# Antibody variants against a cyanobacterial DUF3067 protein

The target is a DUF3067 domain-containing protein from Cyanobacteriota.

Target sequence: MTGQELRQMLIDKWGHSYDVQLRRSQGKIFLQVMWKYLEQASFPMTEDEYQAHLDTIANYLHALGGTMQVQTFITQTRDRPRLGKAVSIPLDLGERASEWIL

Starting antibody Fv, numbered sequentially along each chain: VH: EVQLVQSGAEVKKPGSSVKVSCKASGGTFRNYSYSWVRQAPGQGLEWMGVIDPYYDDTNYAQKFQGRVTITADESTSTAYMELSSLRSEDTAVYYCARSKDIFFNFLSWGQGTLVTVSS VL: NFMLTQPHSVSESPGKTVTISCTRSSGSISVFGAQWYQQRPGSAPTTVIYESTQRASGVPDRFSGSIDSSSNSASLTISGLKTEDEADYYCQSSDIIKGYAVFGGGTKLTVL

Modelled complex:
């Protein structure tokens, strides 16, 4: 999955180019879909910066084996990003992922 | 634009505790993680732990587990580090550092707080 | 935990180029990334490179970061060396699964 494919998935699901970030809690990794998006006038990134950011996130998802989990979750969820509350997509990467990638 | 301002220097006795503050400006406080990094005189940088205010989740380096407590107060945009059972080897400059991602890209650093543990 | 190994010191003449290496003992440095920090005596660290190759705001373009996957290493390259570049340089990487950061031992750069 490319950064552009990730962007298109967000647009298809929720109608905007939402910001995303990887987050960690209690030994688990989440892809958070934030409530801010590129098409807002106040969005702090340019389109080029946003696209580079999504490419980076997509590369991490691919390297960590999380791509299909993200696609499945977005397809199935009834939740949406809301002011102050992200959609948190859990990634099941296992404890040994850092030891498997070399 | 982003500023991390730490509390002032401290002199402590062995066996006591110290609590250092780190007030953040710029951005939404809970969108960042806050790490504490120390540096003993003439030594390198040593990561101590992190708090994620969104989940109220902490992680500590094994060396400090049981002695360090990192907390955050979103209402004041302030992170705290408390180190207990102080020893002379805890004499160091303590830095807070802020990252937006799980890769610990520290783009903002506090000015540092000297903690001296006198025997 | 993994370790990051840096040379203890490097030196080079003004106007020349220096490269500081940082080798990660386990886990892929290309996946987890590497960062570089500059520290002058008595000062807080400042960020030079983040996300392996990106210059922090205000950092001159003569500073560059790179990754070599085959040796599992990162490099900080400083071209057109100036006397003001004399500082300690730390690399840093992470384990995103276990949620911790590790610093290299630091490299003292002397500009002769």
């Amino acid at each position: 999955m490319t950064g552009q494919e990730l962007r298109q998935m967000l647009i298809d699901k929720w109608g905007h180019s939402y910001d995303v970030q990887l987050r960690r809690s209690q030994g688990k990794i989440f892809l958070q879909v934030m409530w801010k998006y590129l098409e807002q006038a106040s969005f702090p990134m340019t389109e080029d910066e946003y696209q580079a950011h999504l490419d980076t996130i997509a590369n991490y998802l691919h390297a960590l084996g999380g791509t299909m989990q993200v696609q499945t979750f977005i397809t199935q969820t009834r939740d949406r990003p809301r002011l102050g509350k992200a959609v948190s997509i859990p990634l099941d990467l296992g404890e040994r992922a850092s030891e498997w990638i070399l | 634009e982003v500023q991390l301002v730490q509390s002032g220097a401290e002199v402590k006795k062995p066996g006591s505790s110290v609590k250092v503050s780190c007030k953040a400006s710029g951005g939404t406080f809970r969108n960042y993680s806050y790490s504490w990094v120390r540096q003993a005189p003439g030594q390198g940088l040593e990561w101590m732990g992190v708090i994620d205010p969104y989940y109220d989740d902490t992680n500590y380096a094994q060396k400090f587990q049981g002695r360090v407590t990192i907390t955050a107060d979103e209402s004041t945009s302030t992170a705290y580090m408390e180190l207990s059972s102080l020893r002379s080897e805890d004499t160091a400059v303590y830095y807070c550092a802020r990252s937006k991602d799980i890769f610990f890209n520290f783009l903002s650093w506090g000015q540092g707080t000297l903690v001296t543990v006198s025997s | 935990n993994f370790m990051l190994t840096q040379p203890h010191s490097v030196s080079e003449s003004p106007g020349k180029t220096v490269t500081i290496s940082c080798t990660r003992s386990s886990g892929s440095i290309s996946v987890f990334g590497a960062q570089w920090y500059q520290q002058r005596p008595g000062s807080a660290p400042t960020t030079v490179i983040y996300e392996s190759t990106q210059r922090a705001s205000g950092v001159p373009d003569r500073f560059s970061g790179s990754i070599d996957s085959s040796s599992n290493s990162a490099s900080l390259t400083i071209s057109g060396l100036k006397t003001e570049d004399e500082a300690d340089y730390y690399c840093q990487s992470s384990d995103i699964i276990k949620g911790y950061a590790v610093f290299g031992g630091g490299t003292k750069l002397t500009v002769l």

All structures and binding changes here are computational predictions, and none has been confirmed by measurement.

## The loops beside target Arg23 and Arg24

Trial 1 puts histidine in place of light-chain Ile97 and is predicted to be neutral. The isoleucine rests against target Ala97, and its backbone hydrogen-bonds to target Arg24. Histidine loses the packing but keeps the bond, which suggests that the main chain matters more here. The starting design remains the parent, the best design so far and the base for each new mutation.

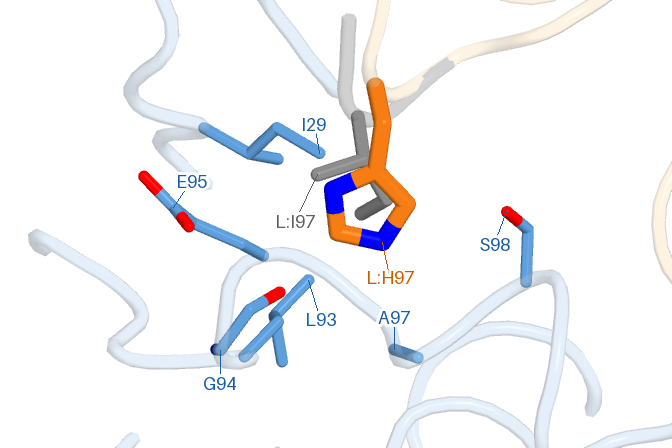
Histidine in place of light-chain Ile97 near target Ile29, Ala97 and Ser98, with the old side chain gray, the new one orange and target residues blue. Each close-up shows one of several predicted models, with close polar atoms joined by dashes; the text follows the consensus of the predictions, so the two can differ.

Trial 2 combines leucine in place of heavy-chain Arg30 with glycine in place of light-chain Ile97. The pair is predicted to be tolerated, and the parent stays. A hydrogen bond to target Gly84 and the packing on target Ala97 disappear, as does heavy-chain Phe103's contact with target Leu22. Both mutated positions keep their backbone bonds, to target Arg23 and Arg24 respectively, which may explain the tolerance.

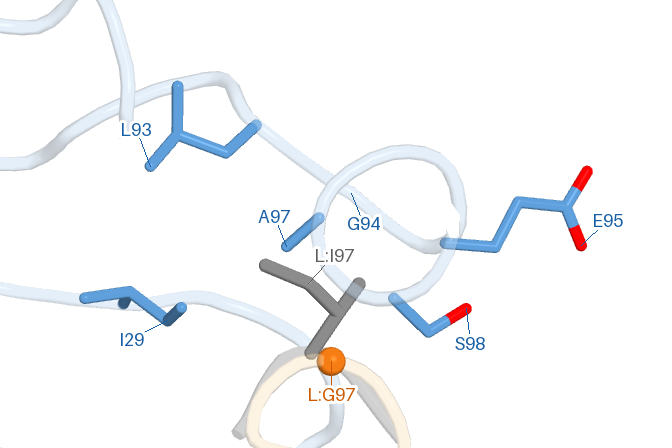
Glycine in place of light-chain Ile97, near target Ile29, Ala97 and Ser98.

## Along the target's strands

With leucine in place of heavy-chain Asp57, in trial 3, the modelled interaction gets much weaker. The aspartate lies against target Ser25 and hydrogen-bonds to the backbone of target Gln26. The variant has no reliable bound pose, probably because leucine cannot supply that polar bond.

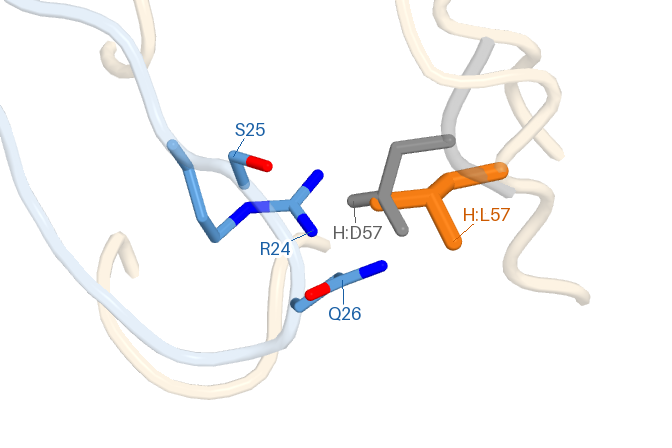
Leucine in place of heavy-chain Asp57, beside target Arg24, Ser25 and Gln26.

Trial 4 has leucine in place of heavy-chain Lys100 and phenylalanine in place of heavy-chain Ile102, and is predicted to be severely damaging. In the parent, the lysine forms a salt bridge with target Asp19, and the isoleucine nestles among target Leu22, Arg23, Arg24 and Ile29. The variant cannot be placed with confidence. The ring may be too bulky for that site, though the two mutations are not separated.

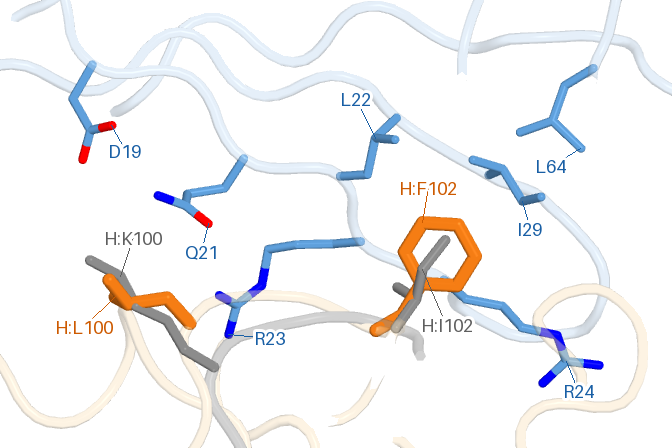
Leucine in place of heavy-chain Lys100 and phenylalanine in place of heavy-chain Ile102, with target Asp19, Leu22, Arg24 and Ile29.

Arginine in place of heavy-chain Tyr55 and isoleucine in place of light-chain Gly99, in trial 5, are expected to hurt badly. The tyrosine covers target Arg23, Ser25 and Phe30 and hydrogen-bonds to target Gln32 and Ser88, while the glycine only grazes target Arg24. No dependable complex emerges. Either a positive charge beside target Arg23 or crowding at the former glycine could be responsible.

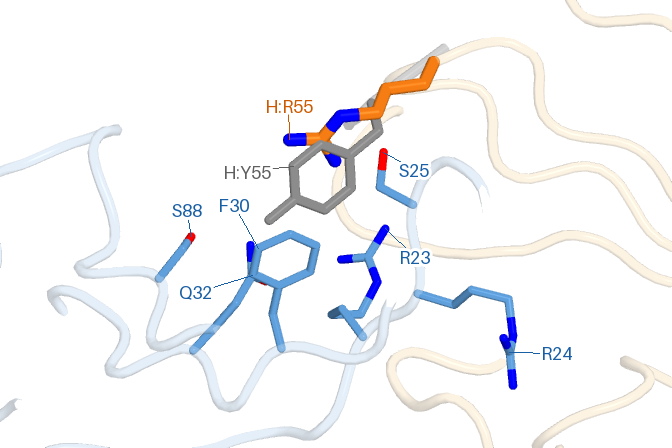
Arginine in place of heavy-chain Tyr55, among target Arg23, Ser25, Phe30, Gln32 and Ser88.

Trial 6 brings asparagine in place of heavy-chain Asp52 and phenylalanine in place of heavy-chain Tyr54, a combination predicted to be deleterious. Asparagine trades the aspartate's packing and salt bridge with target Arg23 for a hydrogen bond to the backbone of target Arg24. Heavy-chain Phe103 also comes off target Leu22. Both rings at position 54 make only glancing contact, so the missing charge is the likelier cause.

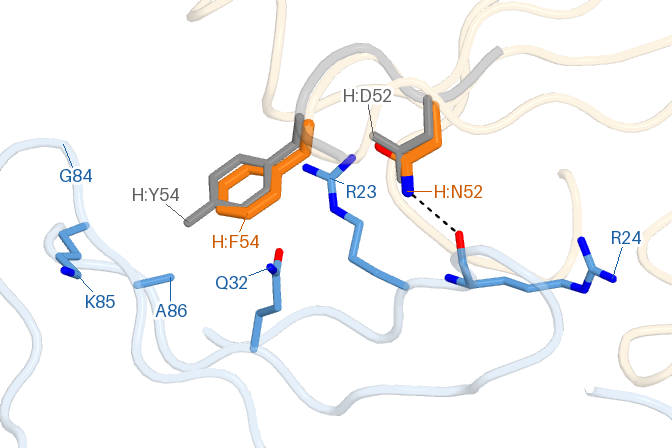
Asparagine in place of heavy-chain Asp52 and phenylalanine in place of heavy-chain Tyr54, with target Arg23, Arg24, Gln32 and Ala86.

In trial 7, asparagine in place of both heavy-chain Arg30 and light-chain Asp95 is predicted to be harmless. Heavy-chain Asn30 keeps the backbone bond to target Arg23 but loses the bond to target Gly84. Light-chain Asn95 meets target Ile101, whereas the aspartate has no lasting partner. The exchange brings no clear gain and is not kept.

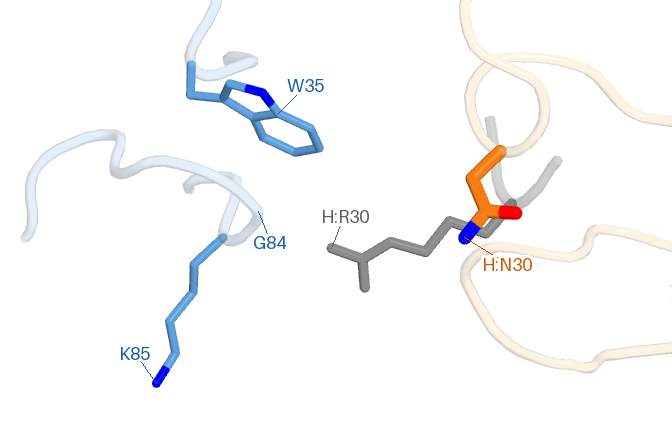
Asparagine in place of heavy-chain Arg30, near target Trp35, Gly84 and Lys85.

Trial 8, glutamine in place of heavy-chain Tyr55, leaves the modelled interaction about the same. Of the tyrosine's contacts, only the packing on target Ser25 survives. Heavy-chain Asp57 stops packing on that serine, and light-chain Phe32 reaches target Trp100. The tyrosine's ring and hydrogen bonds thus appear dispensable, though the parent is unchanged.

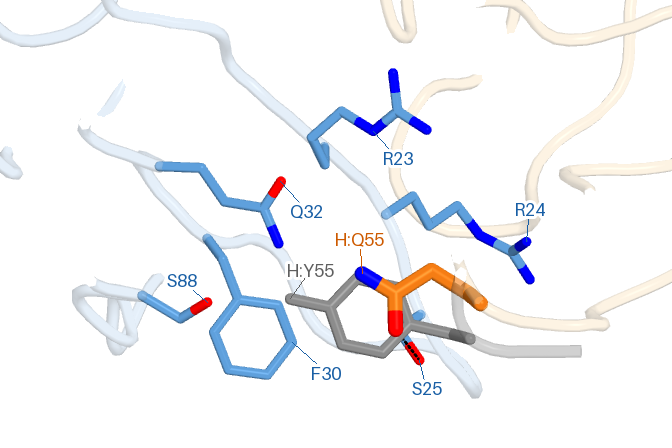
Glutamine in place of heavy-chain Tyr55, among target Arg23, Ser25, Phe30, Gln32 and Ser88.

Trial 9 pairs tyrosine in place of heavy-chain Asp52 with histidine in place of light-chain Asp95, and is predicted to be harmful. The tyrosine merely brushes target Arg24, and the salt bridge to target Arg23 is gone. New contacts from light-chain His95 and Gly27 to target Leu102 do not compensate. As in trial 6, the result points to a need for negative charge at heavy-chain position 52.

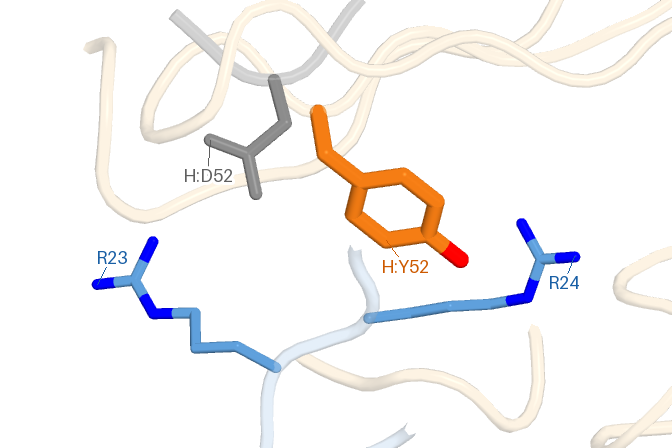
Tyrosine in place of heavy-chain Asp52, beside target Arg23 and Arg24.

## The target's helical surface

Proline in place of heavy-chain Tyr32 and isoleucine in place of light-chain Val31, in trial 10, are predicted to be neutral. Proline gives up a faint contact with target Arg23, and the light-chain side chain moves from target Ala63 to Trp100. Hydrogen bonds form to target Tyr60 and Trp100, while those to target Gly84 and Ser88 vanish along with the salt bridge to target Asp19. Gains and losses seem to cancel, and the parent stays.

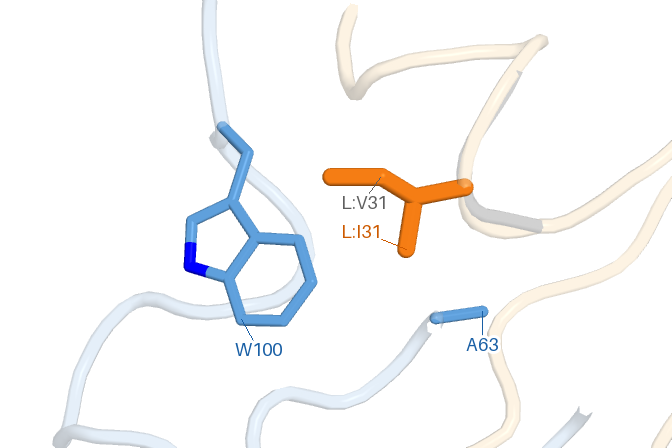
Isoleucine in place of light-chain Val31, near target Ala63 and Trp100, with the old binder overlaid on the new pose.

Trial 11 puts tyrosine in place of heavy-chain Phe103 and valine in place of light-chain Ile96. The pair is predicted to be tolerated but is not carried forward. Tyrosine holds on to target Tyr60 and releases target Leu22, and the shorter valine only skims target Leu64. New packing between light-chain Glu51 and target Thr56 may offset these losses.

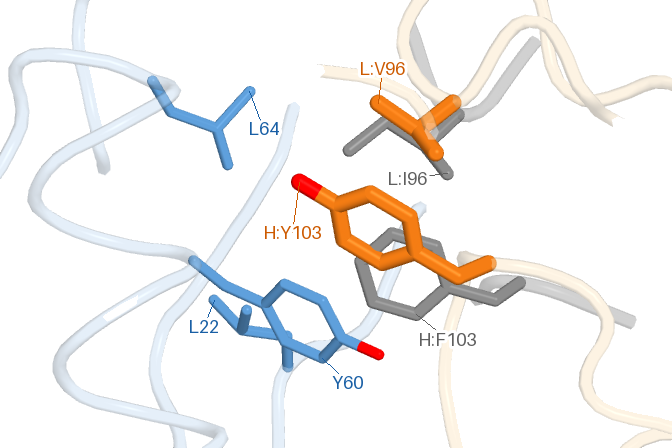
Tyrosine in place of heavy-chain Phe103 and valine in place of light-chain Ile96, with target Leu22, Tyr60 and Leu64.

## Heavy-chain loops from target Asp19 to Ser25

With aspartate in place of heavy-chain Arg30 and glutamine in place of heavy-chain Lys100, trial 12 is expected neither to help nor to hurt. The aspartate keeps the backbone bond to target Arg23, though not the bond to target Gly84. Glutamine loses the salt bridge to target Asp19 and scarcely reaches target Gln21. That bridge looks optional, which casts suspicion on the phenylalanine in trial 4. The parent is retained.

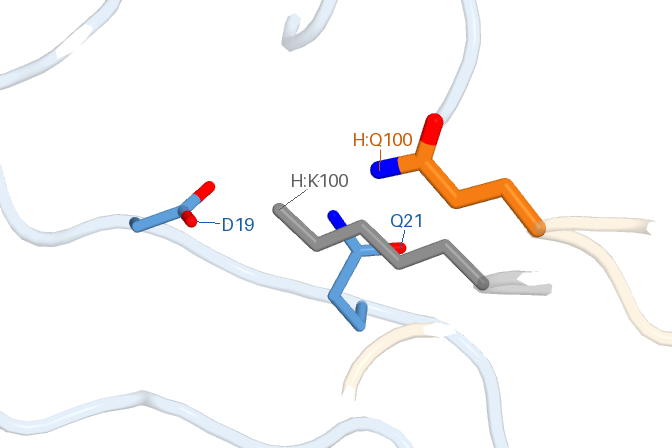
Glutamine in place of heavy-chain Lys100, near target Asp19 and Gln21.

Trial 13 combines tyrosine in place of heavy-chain Arg30 with glutamate in place of heavy-chain Ile102, and is predicted to be strongly deleterious. There is no trustworthy pose to inspect. Position 30 accepts several other side chains, so the likelier cause is a charge forced against the nonpolar target Leu22 and Ile29, although the tyrosine may contribute.

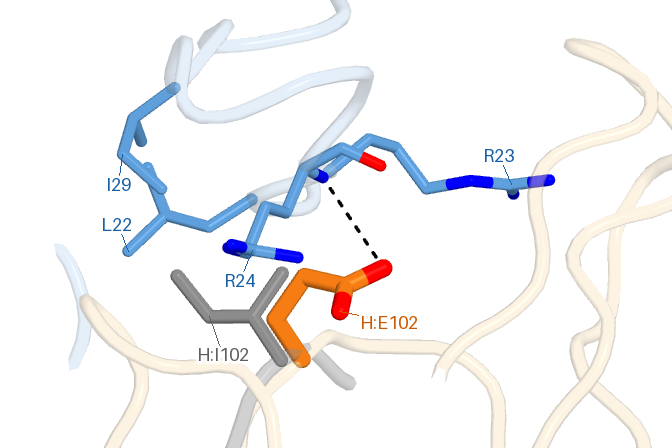
Glutamate in place of heavy-chain Ile102, among target Leu22, Arg23, Arg24 and Ile29.

Trial 14 has arginine in place of heavy-chain Lys100 and isoleucine in place of heavy-chain Phe103, and is predicted to be beneficial. Arginine keeps the salt bridge to target Asp19 and adds a hydrogen bond to the backbone of target Val20. Isoleucine retains target Tyr60 but leaves target Leu22. Heavy-chain Asp101 now lies against target Gln21 and bonds to the target Leu22 backbone, and the backbone of light-chain Phe32 bonds to target Tyr60. Arginine's reach and the smaller isoleucine may seat the loop more closely, but neither can be credited alone. This variant becomes the parent.

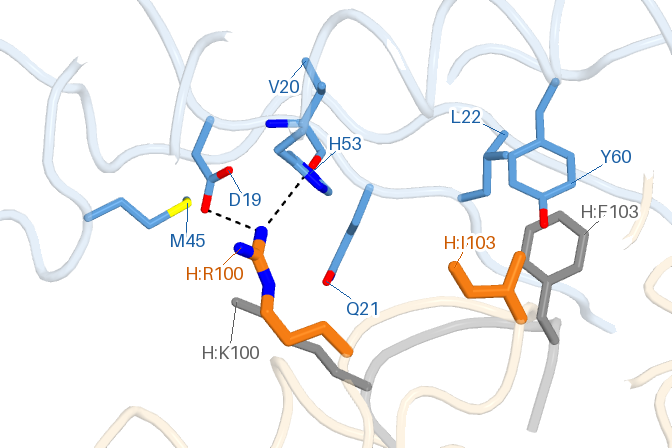
Arginine in place of heavy-chain Lys100 and isoleucine in place of heavy-chain Phe103, with target Asp19, Val20, Leu22 and Tyr60.

With isoleucine in place of heavy-chain Ser33, in trial 15, the modelled interaction gets stronger. Serine hardly reaches target Arg23, whereas isoleucine presses against it, plausibly filling space beside the long side chain. Heavy-chain Arg100 exchanges its bond to target Val20 for a backbone bond to target Arg23, and heavy-chain Asp101 settles on target Leu22. The light chain loses packing on target Ile101 and a bond to target Arg24. The mutation joins the parent.

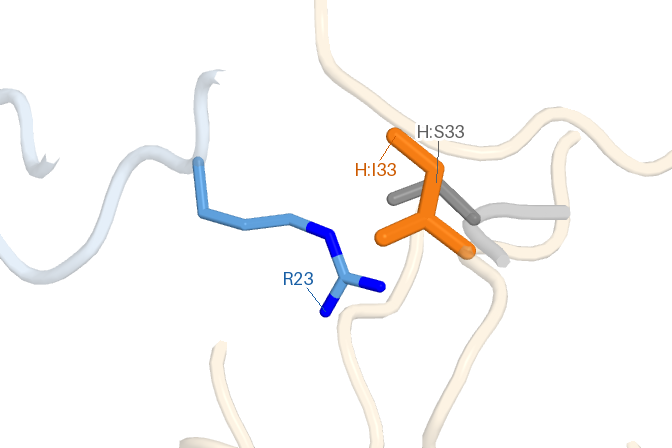
Isoleucine in place of heavy-chain Ser33, beside target Arg23.

Trial 16 brings phenylalanine in place of heavy-chain Tyr55 and asparagine in place of light-chain Ser28. The pair is predicted to be advantageous and is kept. Phenylalanine preserves the packing on target Arg23, Ser25, Phe30 and Gln32 without the hydroxyl's hydrogen bonds. The serine has no steady partner in this parent, and asparagine only brushes target Ile101. Light-chain Ile97 gains target Ser98, while light-chain Ile96 loses target Leu64. These contacts do not clearly explain the improvement.

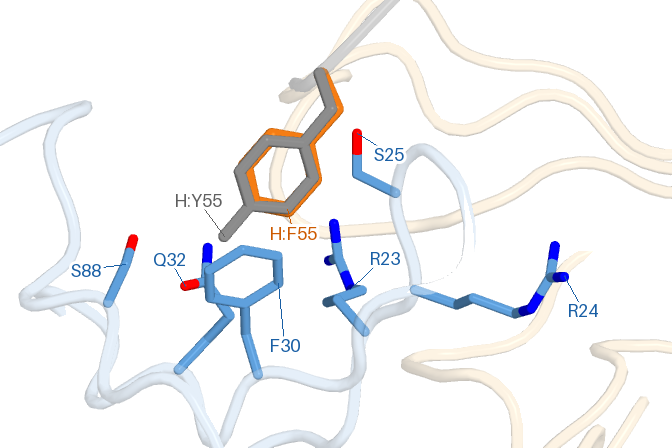
Phenylalanine in place of heavy-chain Tyr55, among target Arg23, Ser25, Phe30, Gln32 and Ser88.

## The whole interface

The variant from trial 16 ranks best, with a predicted interaction far stronger than the starting design's. It carries heavy-chain Ile33, Phe55, Arg100 and Ile103, and light-chain Asn28.

Final sequence: VH: EVQLVQSGAEVKKPGSSVKVSCKASGGTFRNYIYSWVRQAPGQGLEWMGVIDPYFDDTNYAQKFQGRVTITADESTSTAYMELSSLRSEDTAVYYCARSRDIIFNFLSWGQGTLVTVSS VL: NFMLTQPHSVSESPGKTVTISCTRSSGNISVFGAQWYQQRPGSAPTTVIYESTQRASGVPDRFSGSIDSSSNSASLTISGLKTEDEADYYCQSSDIIKGYAVFGGGTKLTVL

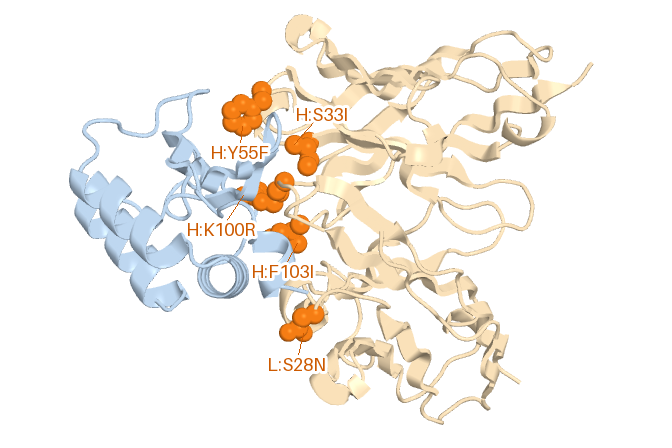
The final complex, with the target pale blue, the binder pale orange and side chains that differ from the start as orange spheres.

The predictions favor a binder whose heavy chain grips the target strand around Arg23. They favor heavy-chain Asp52 to pair with that arginine, Ile33 to pack against it, Asp57 to bond to the target Gln26 backbone, and a compact, nonpolar Ile102 beside target Leu22. Heavy-chain position 55 accepts the uncharged side chains tried, with phenylalanine in the best design. Heavy-chain Arg100 and Ile103 are favored as a pair, facing target Asp19 and Tyr60 respectively. Heavy-chain position 30 and light-chain position 97 bond through their backbones and allow more variety.

The predictions argue against removing either aspartate, at heavy-chain position 52 or 57. They also disfavor an aromatic or acidic residue at heavy-chain position 102, and arginine at heavy-chain position 55 together with bulk at light-chain Gly99. Of these warnings, only the one for Asp57 rests on a mutation tested alone.